Notebook: variants of a nanobody against an HMA domain-containing protein

The most distinctive feature of this site was a glutamate in a helix of the target, faced not by a charged side chain but by the bare backbone of a glycine-rich binder loop. The target was an HMA (heavy-metal-associated) domain-containing protein from a Gammaproteobacteria bacterium, and the binder was a nanobody. Nothing here was measured: the structures were predicted, and every effect on binding came from the same kind of model, judging the interfaces it had built. Residues are numbered sequentially along each chain.

Target sequence: MNMVQVYISETLNANRLRDVKDMMLTIPHVHNVEFNDKLPHDMLVEFDANYNVPISIVKKLENEGIHLDIISA

Starting nanobody: QVQLQESGGGLVQAGGSLRLSCAASGSIISRYLVGWYRQAPGKQRELVAVIVRAVPIYADSVKGRFTISRDNAKNTVYLQMDSLRPEDTAVYYCNAVLLRGGGKEYWGQGTQVTVSS

In silico complex, binder last:
């Protein structure tokens, strides 16, 4: 199990943040996604490190036009 | 678009070490999420390690034995493989995904690693 912090470049409203969380939860091997409405650029993602979940996050979000960095583990 | 070239594979005795290189051209490697995968004959390709900017992430089977790193001056990502086992025998591939580039994947052609008992 591993964890990364995802930084989302866009300023998203609460509804869109929930959409992004739900989107990430559809990625195979993602176990949990958390965010705080007061820090709307940051999401914490837990996943199975035996799979390249970071690449799947990048592909999924960028396909939806959302730009991101992965900045911690 | 980036072109990736793996090197550093070979034959090594169990317990030995190798360093693989993934040299990038046509783009700056630090802009990519870079991973190493391996595929043994008759098996599915599996993740070995990934480096996201400066954050390394390892598959369970290699944690503590392998180290992924990046040298921006040489535009190269390395996989240092220590305490090698026969089970590490595979073709090793590097893979890159451009951050802020729509998720497009680029692959090298692979380098063979053979660990003898």
């Amino acid at each position: 199990m591993n964890m990364v912090q995802v930084y989302i470049s866009e300023t998203l409203n609460a509804n869109r943040l929930r959409d992004v969380k739900d989107m990430m939860l559809t990625i195979p091997h993602v176990h949990n996604v958390e965010f705080n409405d007061k820090l709307p650029h940051d999401m914490l993602v837990e996943f199975d490190a035996n799979y390249n979940v970071p690449i799947s996050i990048v592909k999924k979000l960028e396909n939806e036009g959302i730009h991101l960095d992965i900045i911690s583990a | 678009q980036v072109q990736l070239q793996e090197s550093g594979g070979g034959l090594v005795q169990a317990g030995g070490s190798l360093r693989l290189s993934c040299a990038a051209s046509g783009s700056i490697i630090s802009r990519y999420l870079v991973g190493w995968y391996r595929q043994a004959p008759g098996k599915q390709r599996e993740l070995v390690a990934v480096i996201v900017r400066a954050v390394p992430i390892y598959a369970d089977s290699v944690k503590g034995r392998f180290t992924i790193s990046r040298d921006n001056a040489k535009n190269t990502v390395y996989l240092q493989m220590d305490s090698l086992r026969p089970e590490d025998t595979a073709v090793y591939y590097c893979n890159a995904v451009l951050l802020r580039g729509g998720g497009k994947e680029y692959w090298g052609q692979g380098t063979q690693v053979t660990v003898s008992s």

The glutamate was E62. In the starting design, R100, G101, G102 and G103 of CDR3 all hydrogen-bonded to it through their backbones, while the R100 side chain reached target S9 and lay against target H67. Nearby, binder E105 formed a salt bridge with target K59. CDR1 and CDR3 placed L33 and V97 on target I55, and L99 on target V58. CDR2 covered the strands: V52 sat on target I70, I57 on target F47, and R53 paired with target D69. From the framework, Y37, L47 and D60 held the polar loop at target N50 to N52.

1. The first variant carried three CDR2 replacements, V52L, I57G and Y58L. Computed binding went down by a large margin, and the starting design remained the best design so far. Before the change, V52 had covered target I70, I57 had covered target F47, and Y58 had only brushed target A49. The model gave no trustworthy placement for the new residues, so their contacts could not be read. Glycine has no side chain to cover F47, which may have contributed, but the three replacements were not separated.

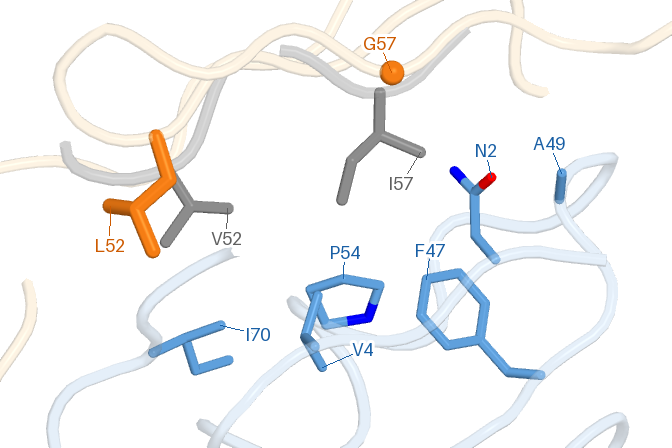
Close-up of I57G and V52L with target residues N2, V4, F47, A49, P54 and I70; the old side chains are gray, the new ones orange and the target's residues blue. Dashes in these pictures mark polar contacts in a single prediction; only those that persist from model to model count as bonds in the text.

2. The next variant made one CDR2 replacement, V50Y. Computed binding went down, and the starting design was kept. V50 had made only slight contact with target N52. The new tyrosine did more locally: its side chain hydrogen-bonded to the backbone of target Y51 and lay against target N52 and P54. Elsewhere, however, binder I57 lost its packing on target F47, and E105 lost its packing on target I55. The larger side chain probably cost more at its neighbors than it earned itself.

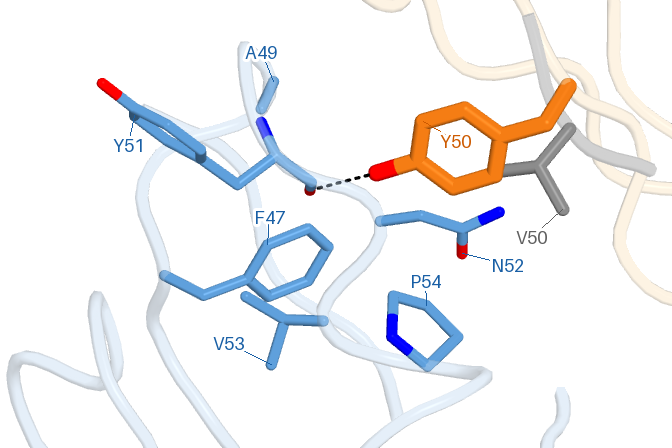
Close-up of V50Y with target residues F47, A49, Y51, N52, V53 and P54.

3. The same position was then given a side chain closer to valine in size, with the replacement V50N. Computed binding went down again, so the starting design still stood. N50 of the binder touched target N52 as lightly as V50 had, and I57 again lost its packing on target F47. Asparagine is polar where valine is not, and that may have suited this spot poorly even with a polar residue opposite.

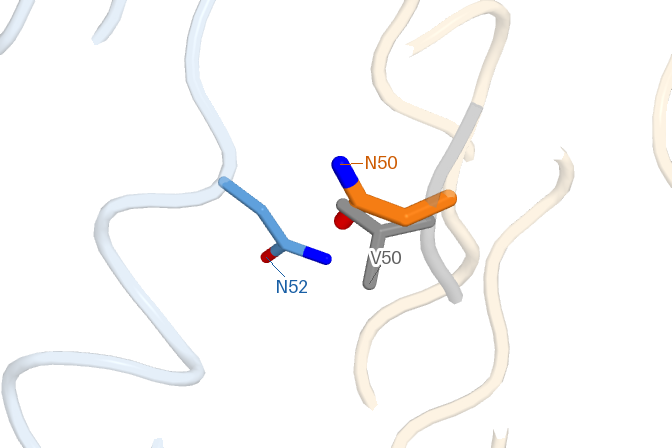
Close-up of V50N with target residue N52.

4. This variant combined Y58A in CDR2 with R100M and G102P in CDR3. Computed binding went down sharply, and the starting design was retained. R100 had been hydrogen-bonded to target S9 and E62 and packed on target H67; G102 had met E62 through its backbone. No reliable pose came back for the variant. Methionine lacks arginine's charge and proline stiffens the backbone, so either could plausibly have hurt, but the combination did not show which mattered.

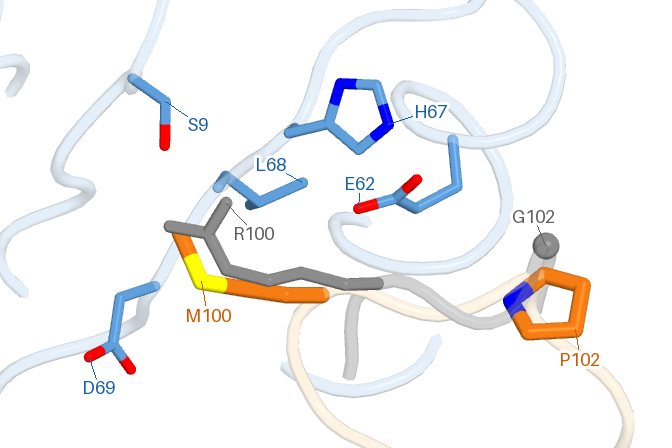
Close-up of R100M and G102P with target residues S9, E62, H67, L68 and D69.

5. Next came a single replacement at the base of CDR3, N95P. Computed binding fell by a large margin, leaving the starting design in place. N95 had made only light contact with target N52 and I55, and P95 made no lasting contact at all. Binder Y37 gained packing on target N52, but I57 lost target F47 and E105 lost target I55. Since proline restricts the backbone, the likely harm was to the shape of the loop rather than to the small contact at position 95.

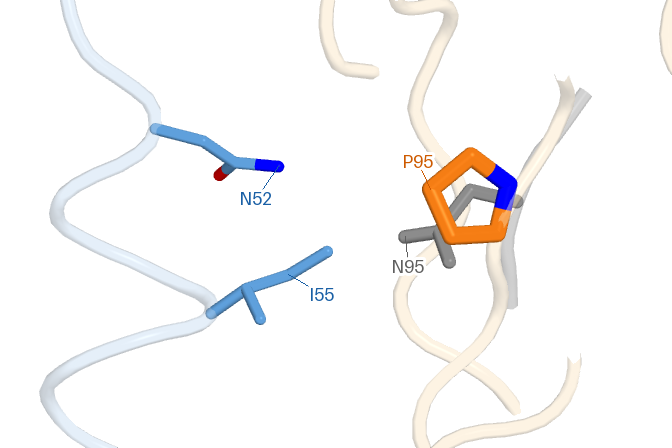
Close-up of N95P with target residues N52 and I55.

6. In CDR2, the replacement P56I was tried alone. Computed binding went up by a large margin, and this variant became the best design so far. Neither the old proline nor the new isoleucine had a steady contact with the target, so the contacts did not explain the gain. Isoleucine leaves the backbone freer than proline does, and the loop may have settled better for it, though that is only an inference.

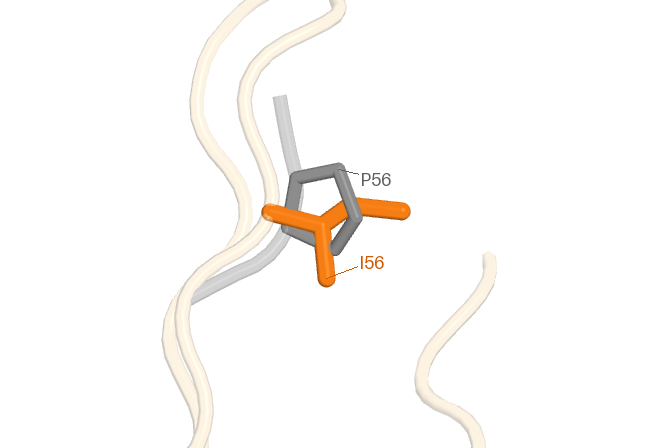
Close-up of P56I, with no target residue close enough to be drawn.

7. With I56 carried forward, the neighboring residue was changed by I57V. Computed binding went down, and the P56I variant stayed in front. I57 had packed on target F47 and A49. V57 kept both and added target N2, so the list of contacts did not account for the loss. Valine is the smaller side chain, and it may have filled the space beside the F47 ring less fully.

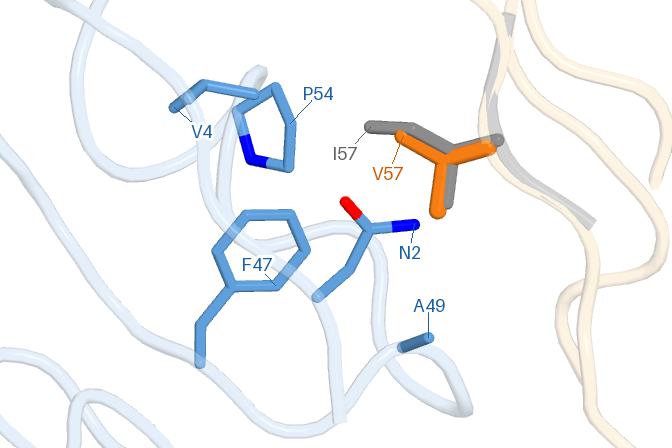
Close-up of I57V with target residues N2, V4, F47, A49 and P54.

8. A CDR3 replacement, L98K, followed. Computed binding was essentially unchanged, and the P56I variant was kept. Both L98 and K98 only grazed target E62, while binder V55 gained some packing on target A73. Lysine's positive charge near an acidic residue might have been expected to help, but with so little contact it seems to have counted for little.

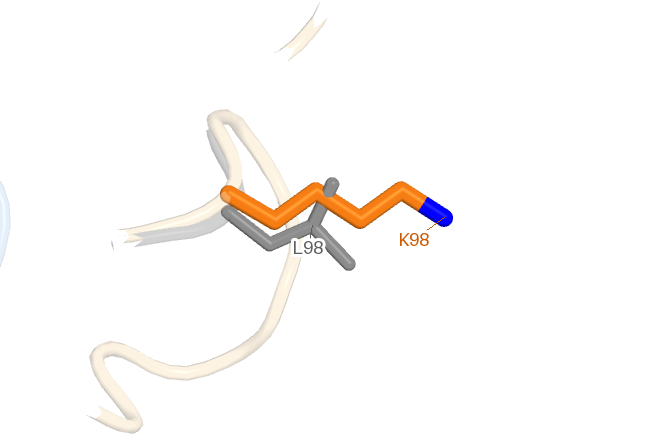
Close-up of L98K, with no target residue close enough to be drawn.

9. Three replacements were made together: Y58W and A59M in CDR2, and G102K in CDR3. Computed binding dropped steeply, and the P56I variant remained the best design so far. Y58 and A59 had touched the target only lightly, around A49 and N50, whereas G102 had hydrogen-bonded to target E62 through its backbone. The variant's pose could not be trusted. Each new side chain was larger than the old one, and crowding is a reasonable suspicion, but no single replacement could be blamed.

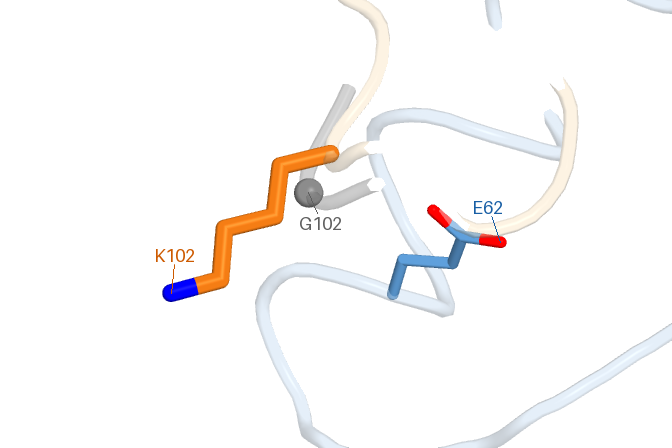
Close-up of G102K with target residue E62.

10. The neighboring glycine was tested by itself, with G101I. Computed binding went down by a large margin, and the P56I variant was retained. G101 had offered target E62 a backbone hydrogen bond; for I101 the model found no dependable placement. Glycine carries no side chain, so a bulky isoleucine probably had no room where the loop ran close to the helix. Here the effect belonged to one replacement alone.

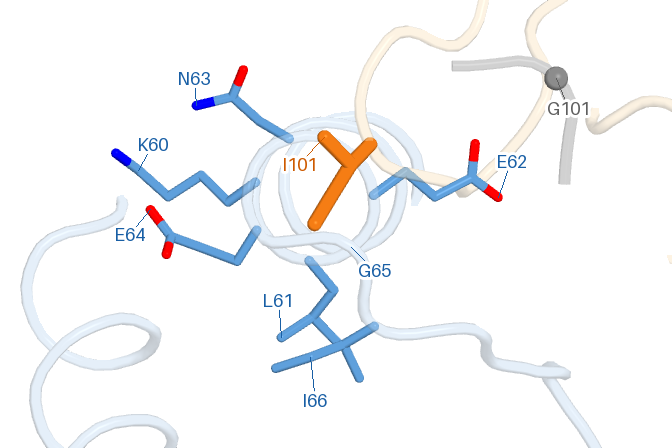
Close-up of G101I, laid onto the earlier design's pose, with target residues K60, L61, E62, N63, E64, G65 and I66.

11. This variant joined V50R in CDR2 to L99F and G101Y in CDR3. Computed binding fell heavily, and the P56I variant was kept. V50 had by now been packing on target N52, L99 on target V58, and G101 had its backbone bond to target E62. No credible pose emerged. The large tyrosine at 101 was a likely contributor, given the result with isoleucine there, but the shares of the other two remained unknown.

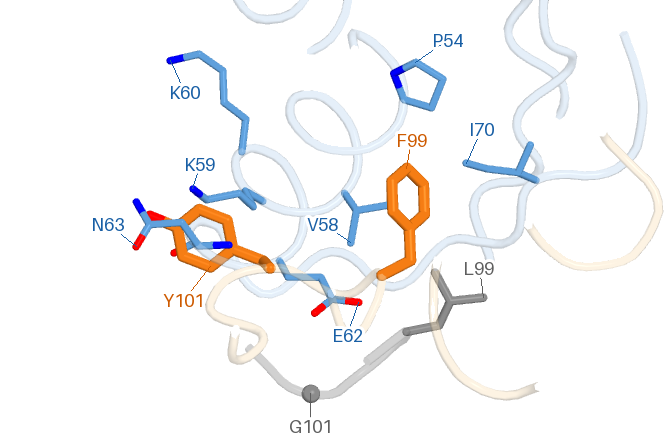
Close-up of L99F and G101Y, laid onto the earlier design's pose, with target residues P54, V58, K59, K60, E62, N63 and I70.

12. In CDR1, L33I was tried alone. Computed binding went up, and this variant, carrying I56 and I33, became the best design so far. L33 had packed on target P54 and I55; I33 held both and reached target V58 as well. There were losses elsewhere: L99 gave up target V58, G103 its backbone bond to target E62, and E105 its packing on target I55. Isoleucine is as greasy as leucine but branched differently, and that shape may have suited this nonpolar patch better.

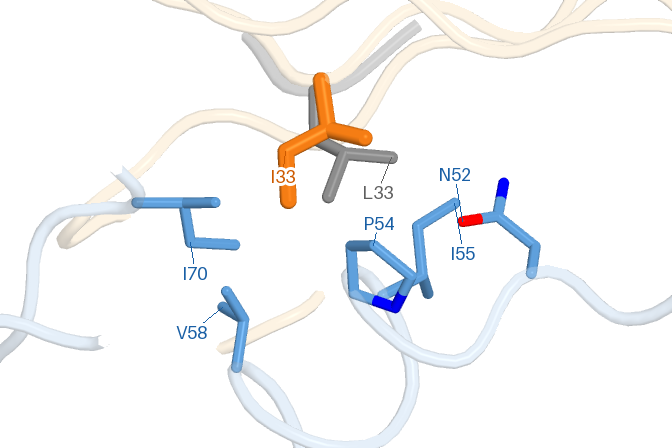
Close-up of L33I with target residues N52, P54, I55, V58 and I70.

13. The next variant combined R31N in CDR1, I57F in CDR2 and L98K in CDR3. Computed binding went up, and all three were carried forward in the new best design so far. Neither R31 nor N31 made steady contact. F57 packed on target F47, A49 and P54, just as I57 had, and K98 lightly touched target V58. An aromatic ring against F47 and P54 is a plausible source of the gain, but it was not isolated. L98K alone had been neutral in an earlier background.

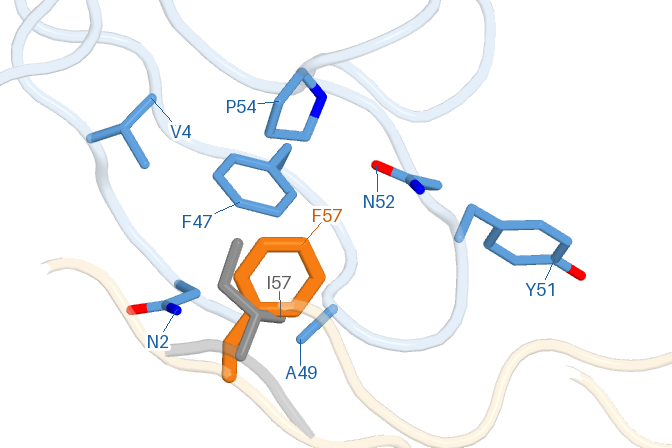
Close-up of I57F with target residues N2, V4, F47, A49, Y51, N52 and P54.

14. I33A and G35D in CDR1 were then joined with R100F in CDR3. Computed binding went down by a large margin, and the previous variant stayed best. I33 had covered target P54, I55 and V58, G35 had lightly touched target N52, and R100 had bonded to target S9 and E62 while lying on target H67. The new pose was too uncertain to read. Alanine covers less nonpolar surface and phenylalanine has no charge, so either may have contributed.

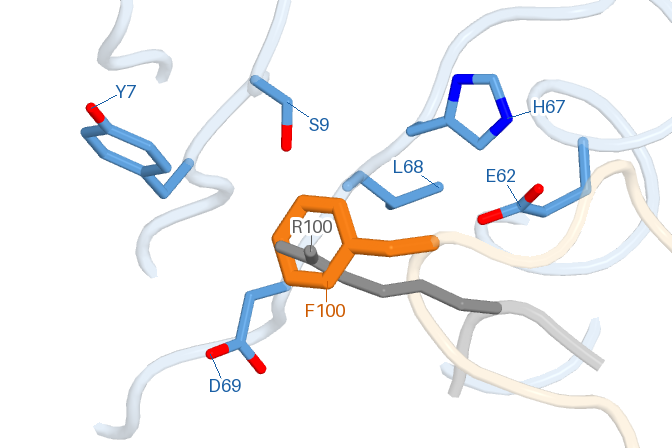
Close-up of R100F with target residues Y7, S9, E62, H67, L68 and D69.

15. Another combination, G35E in CDR1 with N95F and G103R in CDR3, came next. Computed binding collapsed, so the best design so far was unchanged. All three original residues had made only light contact: G35 with target N52, N95 with target I55, and G103 with target V58, K59 and E62. Again there was no pose to rely on. Large side chains had replaced two glycines and an asparagine, and crowding may be the reason, though the replacements were never separated.

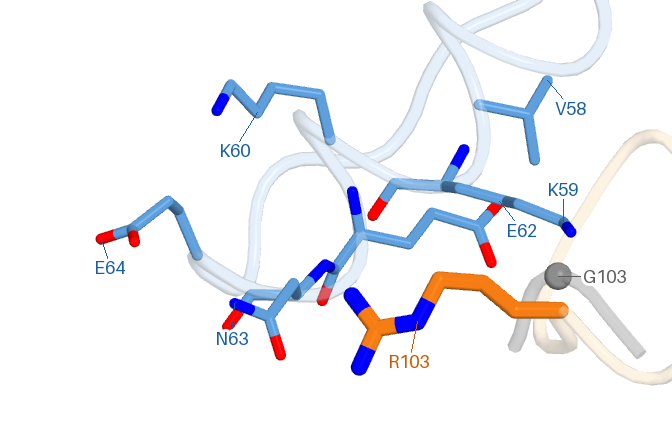
Close-up of G103R, laid onto the earlier design's pose, with target residues V58, K59, K60, E62, N63 and E64.

16. The last variant carried V55F in CDR2 with K98I and R100Q in CDR3. Computed binding went down, and the variant from trial 13 was retained. V55 had packed on target I70, I71 and S72; F55 spread over target M3, V4, F47 and I70, with a backbone hydrogen bond to S72. I98 touched target V58 as lightly as K98 had. Q100 kept its backbone bond to target E62 and its packing on H67, and its side chain bonded to the backbone of L68, but the bond to S9 was gone. Losing arginine's charge may have mattered, though the contacts did not settle it.

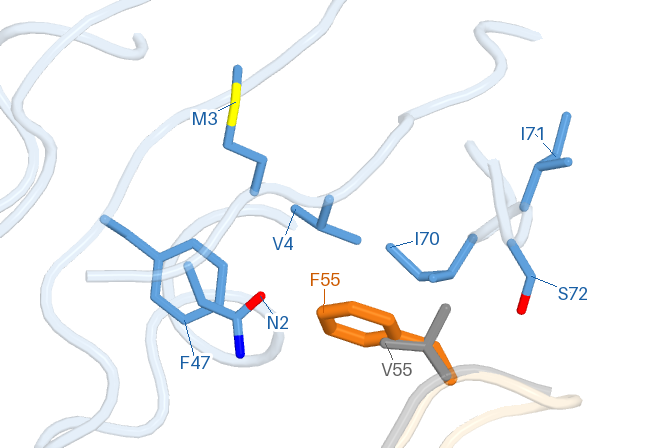
Close-up of V55F with target residues N2, M3, V4, F47, I70, I71 and S72.

The best design overall was therefore the variant from trial 13, which differed from the start by R31N, L33I, P56I, I57F and L98K. Its computed binding was far above that of the starting design, and its predicted interface was confident.

Final nanobody: QVQLQESGGGLVQAGGSLRLSCAASGSIISNYIVGWYRQAPGKQRELVAVIVRAVIFYADSVKGRFTISRDNAKNTVYLQMDSLRPEDTAVYYCNAVKLRGGGKEYWGQGTQVTVSS

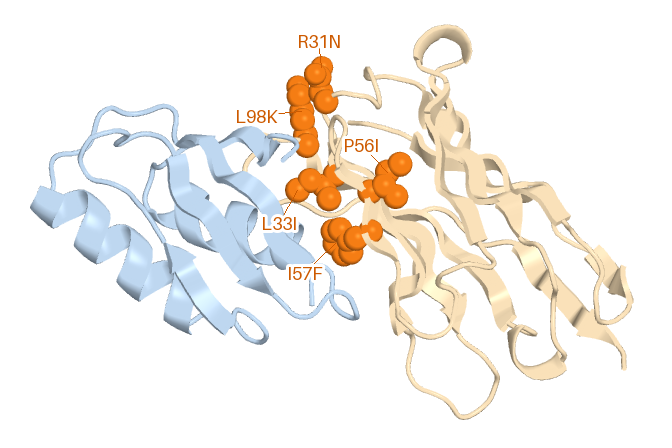
The whole final complex, with the target pale blue, the binder pale orange and the side chains that differ from the start shown as orange spheres.

What this target wanted, as far as the predictions go, was a nonpolar core with polar contacts around it. Position 33 favored a branched, nonpolar side chain against target P54, I55 and V58; isoleucine did better than leucine. Position 57 favored a large nonpolar one against target F47 and A49: valine was worse than isoleucine, and phenylalanine arrived within a gain it shared. Position 50 favored small, nonpolar valine, since tyrosine and asparagine each lowered computed binding. At position 56, isoleucine was strongly favored over proline for reasons the contacts did not show.

Around that core, the predictions favor keeping R53 opposite target D69, E105 opposite target K59, and Y37 and D60 on the target's asparagines; none of these was tested by replacement. R100 is best kept too, although it was only ever changed in company. Facing target E62, the loop should stay slim: a side chain at G101 was costly on its own, and changes at G102 and G103 appeared only in combinations that fell sharply. Proline at position 95 is also best avoided.